Mutations in a minibinder modelled against RdgC

The starting design was a 79-residue minibinder that lay with its β-strands against the recombination-associated protein RdgC of Gammaproteobacteria. All structures and effects described here were computed, and none was measured.

Target sequence: MWFRNLSLYRLGGEFESDPVRLHEQLQAQGFQPCGGLDTYREGWTAPLGKHGEQLVHAANGRLMLCLRREERILPAAVVREALDEKVEQIETAEARPVGRKERTKLRDEIVIDLLPRAFTRSQLTFGYIDPAASWIVIDTATPKRAEAFLNLLRESLGSLKVRPLTVNHSPALSMTRWLEGGLPEQFTPGDECELREPVENGAVIRVRRLDLAGEEVRTHLDAGMQVTRLAMEWAERVRCVIGDDLTIRRLRFTDLVMDEAADIAADDAVARFDADFALMAGELSQFIPALTRVFGGIEEG

Starting binder sequence: EELEVEVEFNLETEEAKVEVELDEDADVEVSFQYDPETGELLVNIEVEDDGDIKDHFYFYRVDPDGELVLLVAEVVEDD

A model of the two together, with the target as the first chain:
Amino acid sequence: MWFRNLSLYRLGGEFESDPVRLHEQLQAQGFQPCGGLDTYREGWTAPLGKHGEQLVHAANGRLMLCLRREERILPAAVVREALDEKVEQIETAEARPVGRKERTKLRDEIVIDLLPRAFTRSQLTFGYIDPAASWIVIDTATPKRAEAFLNLLRESLGSLKVRPLTVNHSPALSMTRWLEGGLPEQFTPGDECELREPVENGAVIRVRRLDLAGEEVRTHLDAGMQVTRLAMEWAERVRCVIGDDLTIRRLRFTDLVMDEAADIAADDAVARFDADFALMAGELSQFIPALTRVFGGIEEG
Amino acid sequence: EELEVEVEFNLETEEAKVEVELDEDADVEVSFQYDPETGELLVNIEVEDDGDIKDHFYFYRVDPDGELVLLVAEVVEDD
Repeated sequence: MWFRNLSLYRLGGEFESDPVRLHEQLQAQGFQPCGGLDTYREGWTAPLGKHGEQLVHAANGRLMLCLRREERILPAAVVREALDEKVEQIETAEARPVGRKERTKLRDEIVIDLLPRAFTRSQLTFGYIDPAASWIVIDTATPKRAEAFLNLLRESLGSLKVRPLTVNHSPALSMTRWLEGGLPEQFTPGDECELREPVENGAVIRVRRLDLAGEEVRTHLDAGMQVTRLAMEWAERVRCVIGDDLTIRRLRFTDLVMDEAADIAADDAVARFDADFALMAGELSQFIPALTRVFGGIEEG
Repeated sequence: EELEVEVEFNLETEEAKVEVELDEDADVEVSFQYDPETGELLVNIEVEDDGDIKDHFYFYRVDPDGELVLLVAEVVEDD
């Protein structure tokens, strides 16, 4: 299991780290499929999928969870086609027009009839809690998906003191200075960045596959644009794009890390998941403090 | 930047073969679902580009001969 994006959150208090007890707390919000008139459902599912029933997978004191969201797929065009057919039938059989109010009522009836038979689609959001580090790491760059994960967790536990992980120095100002004067020790620039004018509705420039030390980027920095996303590599082990809100995109572990993972013997899918999670969370336990440190450390309180 | 999709369906095995061509290097995942009671086939093509996810849904009716009639194509973005 290898995350591709990170949304980072700070715990505001102690977190119970017993995976058995956490599993019991999550069960009340366990995933159940959409019922007849449900447009969506979400709930906890096993991180091991078909290979396990536990809602919590523990490795080295870190607790992996998986949120499943299932949605009905009922396109407006399908509803409209069924409605048009029904309206045509009535207008022909009763020799009268169907008014707007009656059409709305018929549409609602058609939706109620179609929803139970509509196809569904599921989406998984993985995240782990690191109680020792006092943070939660969620495999998404989408704020709504991260909030859904945290809201369900809060509902399951009864309370959860959590806030976005923030730092003492502005990431945008820091990353701008780094492109002007060099990145901190152990960090090297990638070939992608995003620049924004620091004004409302200002210009946005996205740069890909370009030497960020070159004249093309320098010209925009000299014009006062700020770096709001920056591709970088840390310690030859982690590549990603850092946002000015500390959202991490395009997360990749280098061949150095992936070769270490491949050297770990794992005889089945469960053992592979466990080994990969342990190694990934171990790498992130070094990367996240290193990252926050270069932004002046984690903002307390 | 348009998706090119070719779908073949085997009515006896109830399996779809989906071929996708995209001019961009994006991550693509393909899935399908078939309802034998209605004869409807849904093909979902998920395209991820820089953390942005777009779901392409193709709804077909499967004729008794196994031929596909495209009913609806829809694109949904996760926000």

The binder's Gln33, Asp35, Glu40 and Leu42 surrounded target Phe119, while its Phe57, Phe59 and Val72 covered a hydrophobic patch formed by target Ile73, Pro75, Ala77 and Val78. Binder Asp27, Asp50 and Asp55 paired with target arginines. Each round mutated the best design so far, the incumbent, and was judged against it.

Round 1 combined Asp35→Tyr, Glu46→Asp, Asp50→Asn and Asp79→His, and was predicted to impair binding severely. Asp50, in a binder loop, had formed salt bridges with target Arg208 and Arg250, despite the like charge of target Glu192 nearby. Neutral asparagine cannot form such bridges, which may have mattered, but the variant had no reliable pose in which to check this.

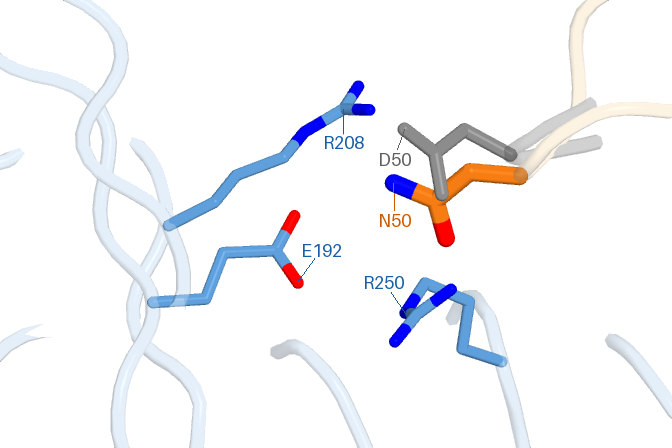
Asp50→Asn, overlaid on the earlier pose, near target Glu192, Arg208 and Arg250, with the old side chain gray, the new one orange and target residues blue. Only one of the repeated predictions is pictured each time, with dashes for its possible hydrogen bonds; some don't hold up in repeat predictions, and the text doesn't count them.

In round 2, Glu40→Asp and Asp79→Ser left predicted binding essentially unchanged. The shorter acid at position 40 still rested on target Phe119, and the binder's terminal residue remained peripheral, brushing target Lys144 and now Thr142. The starting design was retained.

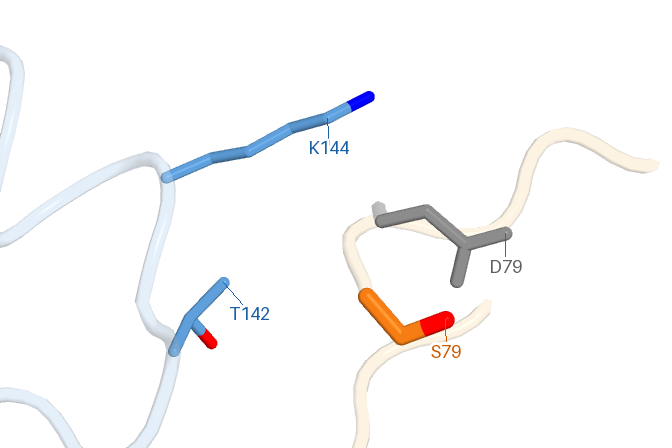
Asp79→Ser beside target Thr142 and Lys144.

Round 3 introduced Asp35→Tyr, Glu40→Gln, Glu48→Lys and Asp79→Glu, which together were predicted to impair binding. No dependable pose emerged. Tyrosine, present in both unfavorable variants so far, may have crowded target Phe119, while lysine would bring positive charge toward an arginine-rich surface.

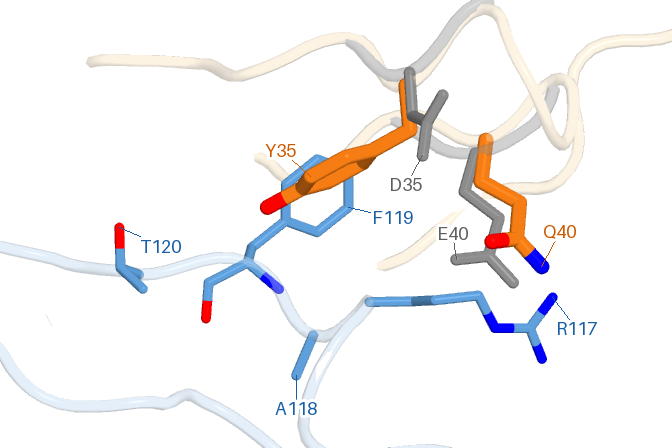
Asp35→Tyr and Glu40→Gln, overlaid on the earlier pose, by target Arg117, Ala118, Phe119 and Thr120.

Leu42→Tyr and Val72→Ile, in round 4, were predicted to impair binding greatly. Leu42 had lain against target Ile73 and Phe119, and Val72 against target Ala77 and Val78. Both replacements added bulk at hydrophobic contacts, and tyrosine added a hydroxyl that could be costly to bury. The complex was too uncertain to show whether either was responsible.

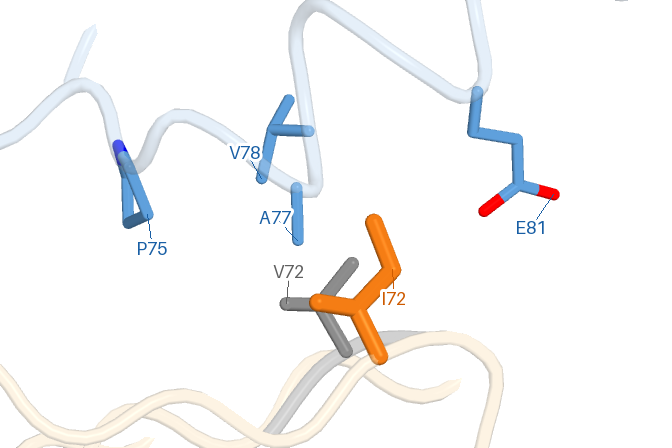
Val72→Ile near target Pro75, Ala77, Val78 and Glu81.

Round 5 paired Thr38→Gln with Phe57→Tyr and made little difference to predicted binding. Tyr57 kept the ring's contacts with target Ile73 and Arg121 and added a hydrogen bond to that arginine, without evident benefit. Binder position 38 only grazed target Arg117 in either form.

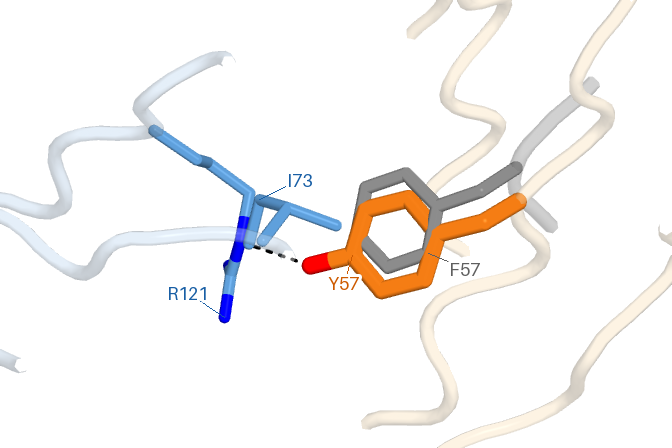
Phe57→Tyr against target Ile73 and Arg121.

In round 6, Asp27→Phe and Asp35→Gln were predicted to improve binding, and the variant became the incumbent. Both lay in the binder's third strand. Phe27 replaced a salt bridge to target Arg4 with packing against it, a contact that suits an aromatic ring. Gln35 stayed on target Phe119 and, being longer than aspartate, reached the backbone of target Arg117 with a hydrogen bond. Binder Phe59 also gained contact with Phe119. The share due to each mutation was unresolved.

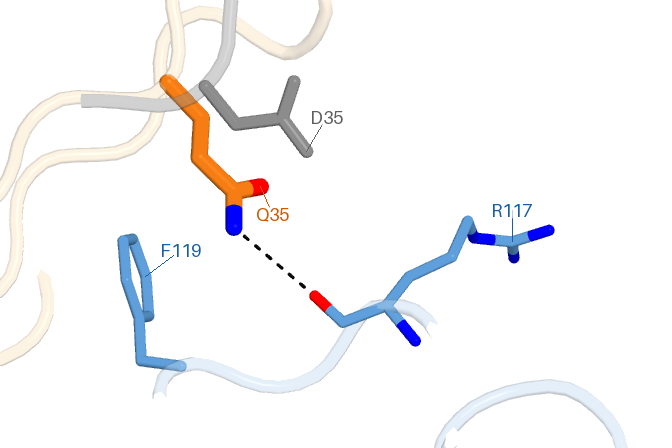
Asp35→Gln with target Arg117 and Phe119.

Round 7 tested Glu24→Asp, Asp25→Tyr, Gln33→Ile and Gln35→Ile, and a large impairment of binding was predicted. Asp25 had bridged to target Arg208, Arg209 and Arg250, and the glutamines had hydrogen-bonded to the target backbone at Thr120 and Arg117. Tyrosine lacks the charge and isoleucine the amide, so these losses were plausible causes, although the variant could not be placed with confidence.

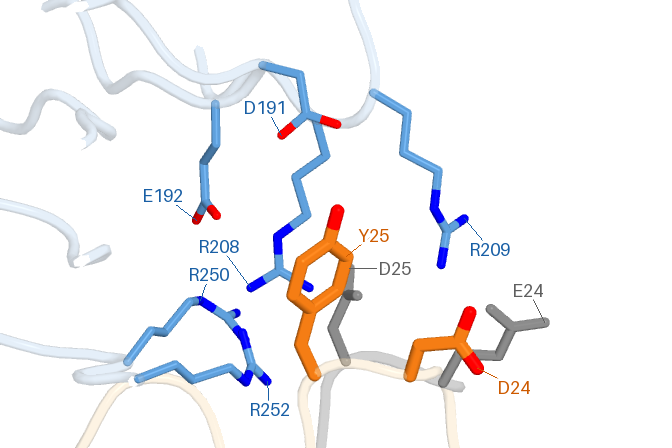
Asp25→Tyr and Glu24→Asp near target Glu192, Arg208, Arg209, Arg250 and Arg252.

Round 8 brought Leu42→Phe, Ile53→Glu, Asp55→Ser and Asp78→Asn, a set predicted to improve binding. Leu42 had by then touched only target Phe119, whereas Phe42 also reached target Ile73. Ile53 had scarcely met the target, but Glu53 formed hydrogen bonds with target Thr140 and Thr142 and a salt bridge with target Arg145. Ser55 held target Arg121 through a hydrogen bond in place of a salt bridge, and Asn78 gave up packing on Arg145. The new contacts presumably outweighed the losses, and all four mutations were carried forward.

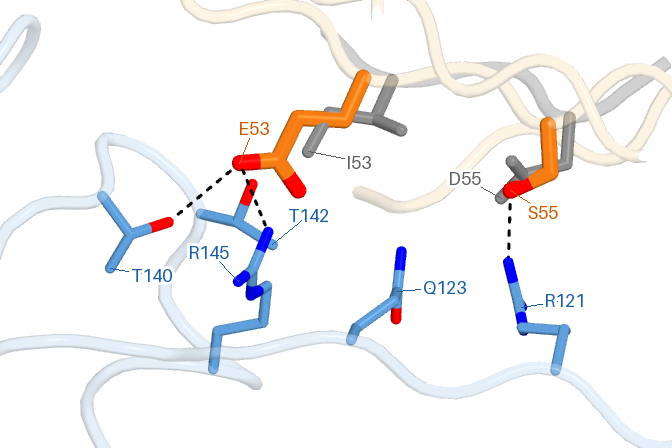
Ile53→Glu and Asp55→Ser among target Arg121, Gln123, Thr140, Thr142 and Arg145.

Phe27→Val, Glu48→Asp and Glu53→Arg, in round 9, had no clear net effect on predicted binding. Val27 lost contact with target Arg4, and Asp48 lost the bonds that glutamate had made to target Arg4 and Asn5. Arg53 sat near the like charge of target Arg145 but found a partner in target Asp139, while binder Asp50 gained salt bridges to target Arg4 and Arg252. These gains may have offset the losses. The incumbent stood.

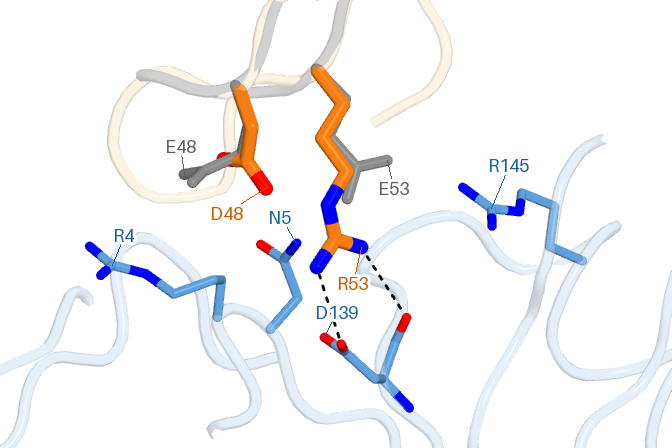
Glu53→Arg and Glu48→Asp, with the old binder overlaid on the new pose, near target Arg4, Asn5, Asp139 and Arg145.

Round 10 made Val30→Ser, Arg61→Lys and Glu74→His, and binding was predicted to improve. Positions 30 and 61 had no lasting target contact before or after. His74, in the sixth strand, packed on target Pro75, which glutamate had only skimmed. Binder Phe59 and Val72 gained contact with target Val78, though Val72 left Pro75, and binder Glu46 settled against target Arg121. A ring against proline was a plausible contributor, but was not tested alone. This variant became the incumbent.

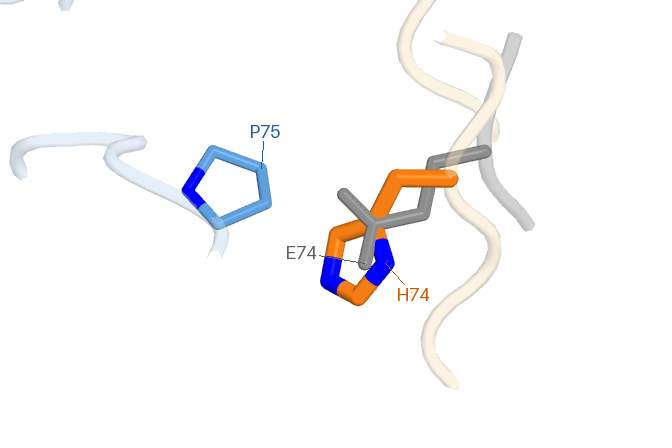
Glu74→His against target Pro75.

Round 11 restored two starting residues through Phe27→Asp and His74→Glu, and was predicted to impair binding sharply. Asp27 formed salt bridges with target Arg4 and Arg252, but Glu74 largely lost touch with target Pro75. Binder Asp25, Glu46 and Phe59 also lost their contacts with target Arg250, Arg121 and Val78, respectively. Since valine had been tolerated at position 27, the loss of His74 may have mattered more, though the two reversions were not separated.

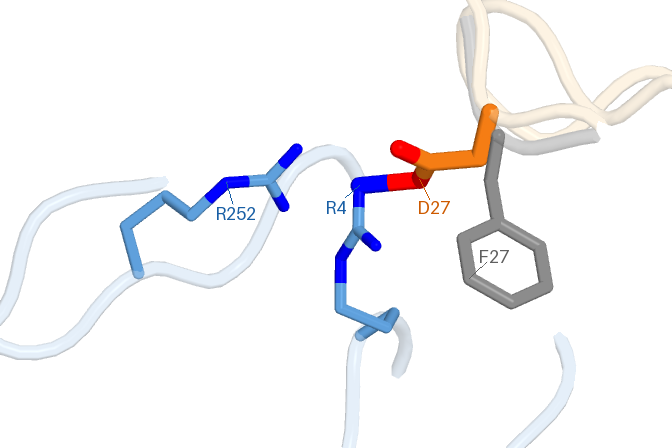
Phe27→Asp beside target Arg4 and Arg252.

For round 12, comprising Asp25→Asn, Phe42→Val, Glu53→Gln and Phe59→Lys, the prediction was much impaired binding, with no trustworthy pose. The amides removed charges that had paired with target Arg250 and Arg145. Valine offered less surface to target Ile73 and Phe119, and lysine put a charge where Phe59 had spanned target Ile73, Pro75, Val78 and Phe119. Any of these could have contributed.

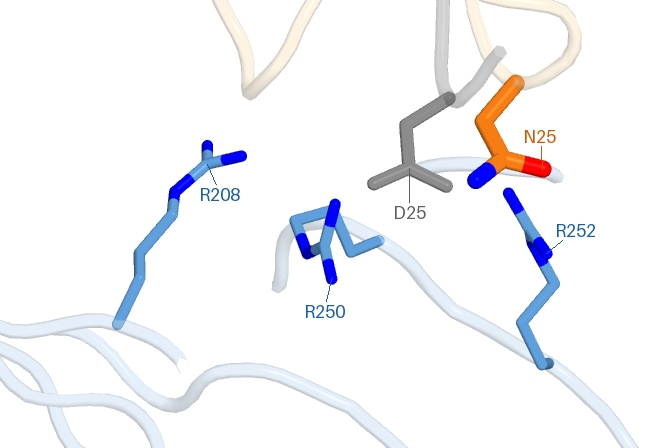
Asp25→Asn, overlaid on the earlier pose, near target Arg208, Arg250 and Arg252.

In round 13, Gln33→Leu, Phe42→Trp and Phe57→Tyr were predicted to impair binding heavily. The binder's placement became uncertain. Tyr57 had been tolerated earlier, which pointed toward the other mutations: leucine could not keep Gln33's hydrogen bond to the backbone of target Thr120, and tryptophan may have been too large for the space by target Ile73 and Phe119.

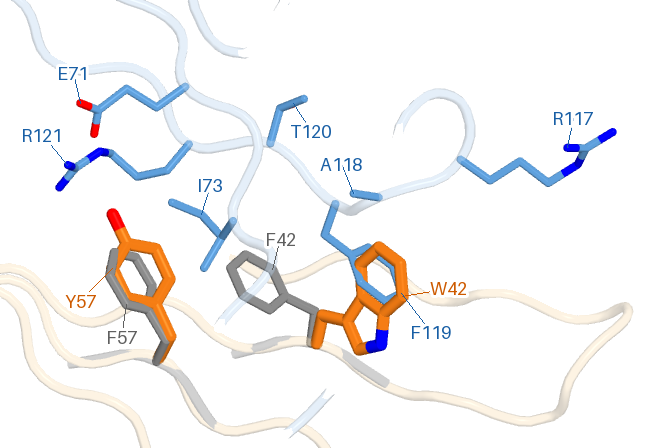
Phe42→Trp and Phe57→Tyr, overlaid on the earlier pose, around target Ile73, Phe119 and Arg121.

Round 14, with Glu48→Asp, Glu53→Ile and Asp79→Asn, was predicted to impair binding. Ile53 forfeited the bonds to target Thr140, Thr142 and Arg145. Asp48 kept a hydrogen bond to target Asn5 but lost the salt bridge to target Arg4, and position 79 stayed marginal. Binder Glu24 and Asp25 found new arginine partners, apparently without compensating. As Asp48 had appeared in a neutral variant, the loss of a charged residue at position 53 seemed the likelier cause.

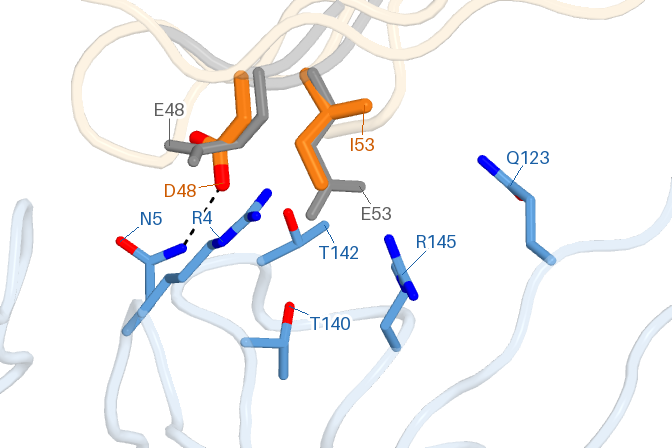
Glu53→Ile and Glu48→Asp near target Arg4, Asn5, Thr140, Thr142 and Arg145.

Glu24→Pro and Asp65→Gln, in round 15, left predicted binding about level. Neither loop position made steady contact with the target. Elsewhere, binder Asp23 gained a salt bridge to target Arg208, and binder Glu53 lost its hydrogen bond to target Thr142.

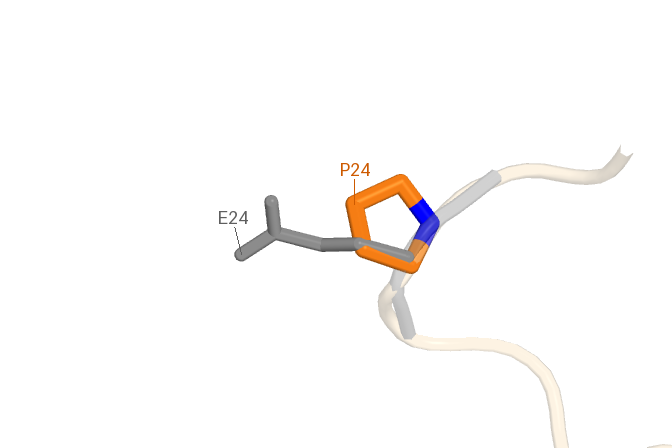
Glu24→Pro, with no target residue close enough to be drawn.

In round 16, Glu12→Lys and Asp79→Asn likewise produced no appreciable predicted change. Binder position 12 remained off the interface, and Asn79 only brushed target Thr142 and Lys144, much as aspartate had.

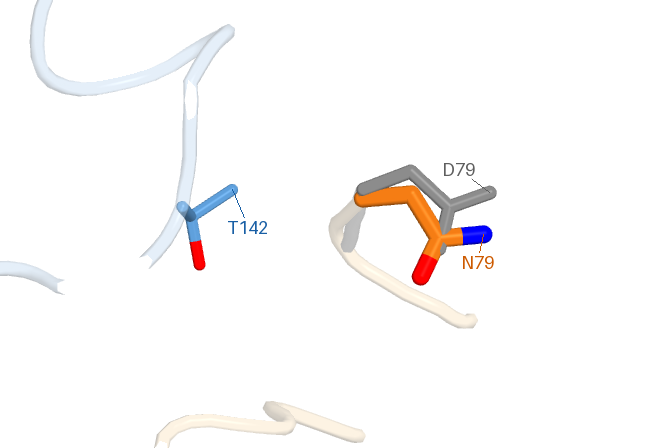
Asp79→Asn beside target Thr142.

The best design overall was therefore that of round 10, which also carried the mutations of rounds 6 and 8. It had a confidently modelled interface and was predicted to bind far better than the starting design.

Final binder sequence: EELEVEVEFNLETEEAKVEVELDEDAFVESSFQYQPETGELFVNIEVEDDGDEKSHFYFYKVDPDGELVLLVAHVVEND

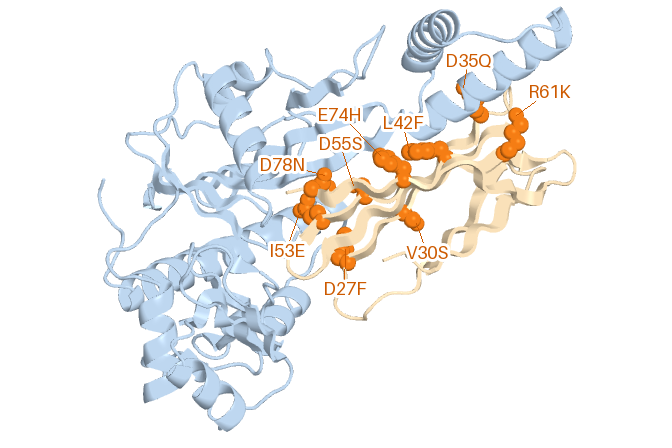
The final complex, with the target pale blue, the binder pale orange and side chains that differ from the start as orange spheres.

The predictions favored a hydrophobic core of binder Phe42, Phe57, Phe59 and Val72 over target Ile73, Pro75, Ala77, Val78 and Phe119, extended by His74 on Pro75. Beside target Phe119 they favored glutamines at binder positions 33 and 35, which can both pack and hydrogen-bond to backbone. Around this core, binder acids met target arginines: Asp25 and Asp50 at Arg250, Glu46 at Arg121, Glu48 at Arg4 and Glu53 at Arg145. Not every such site needed an acid, since Phe27 and Ser55 accompanied predicted gains and Arg53 was tolerated.

Because mutations always came in groups, the features to avoid were inferred. They were tyrosine, tryptophan or valine at binder position 42, tyrosine at 35, aliphatic replacements for the glutamines, lysine at 59, isoleucine at 53, loss of the acids at 25 and 50, and the joint return of acids to 27 and 74. The substitutions at loop positions 12, 24, 38 and 65 and at the binder's C-terminus showed no sign of improving predicted binding.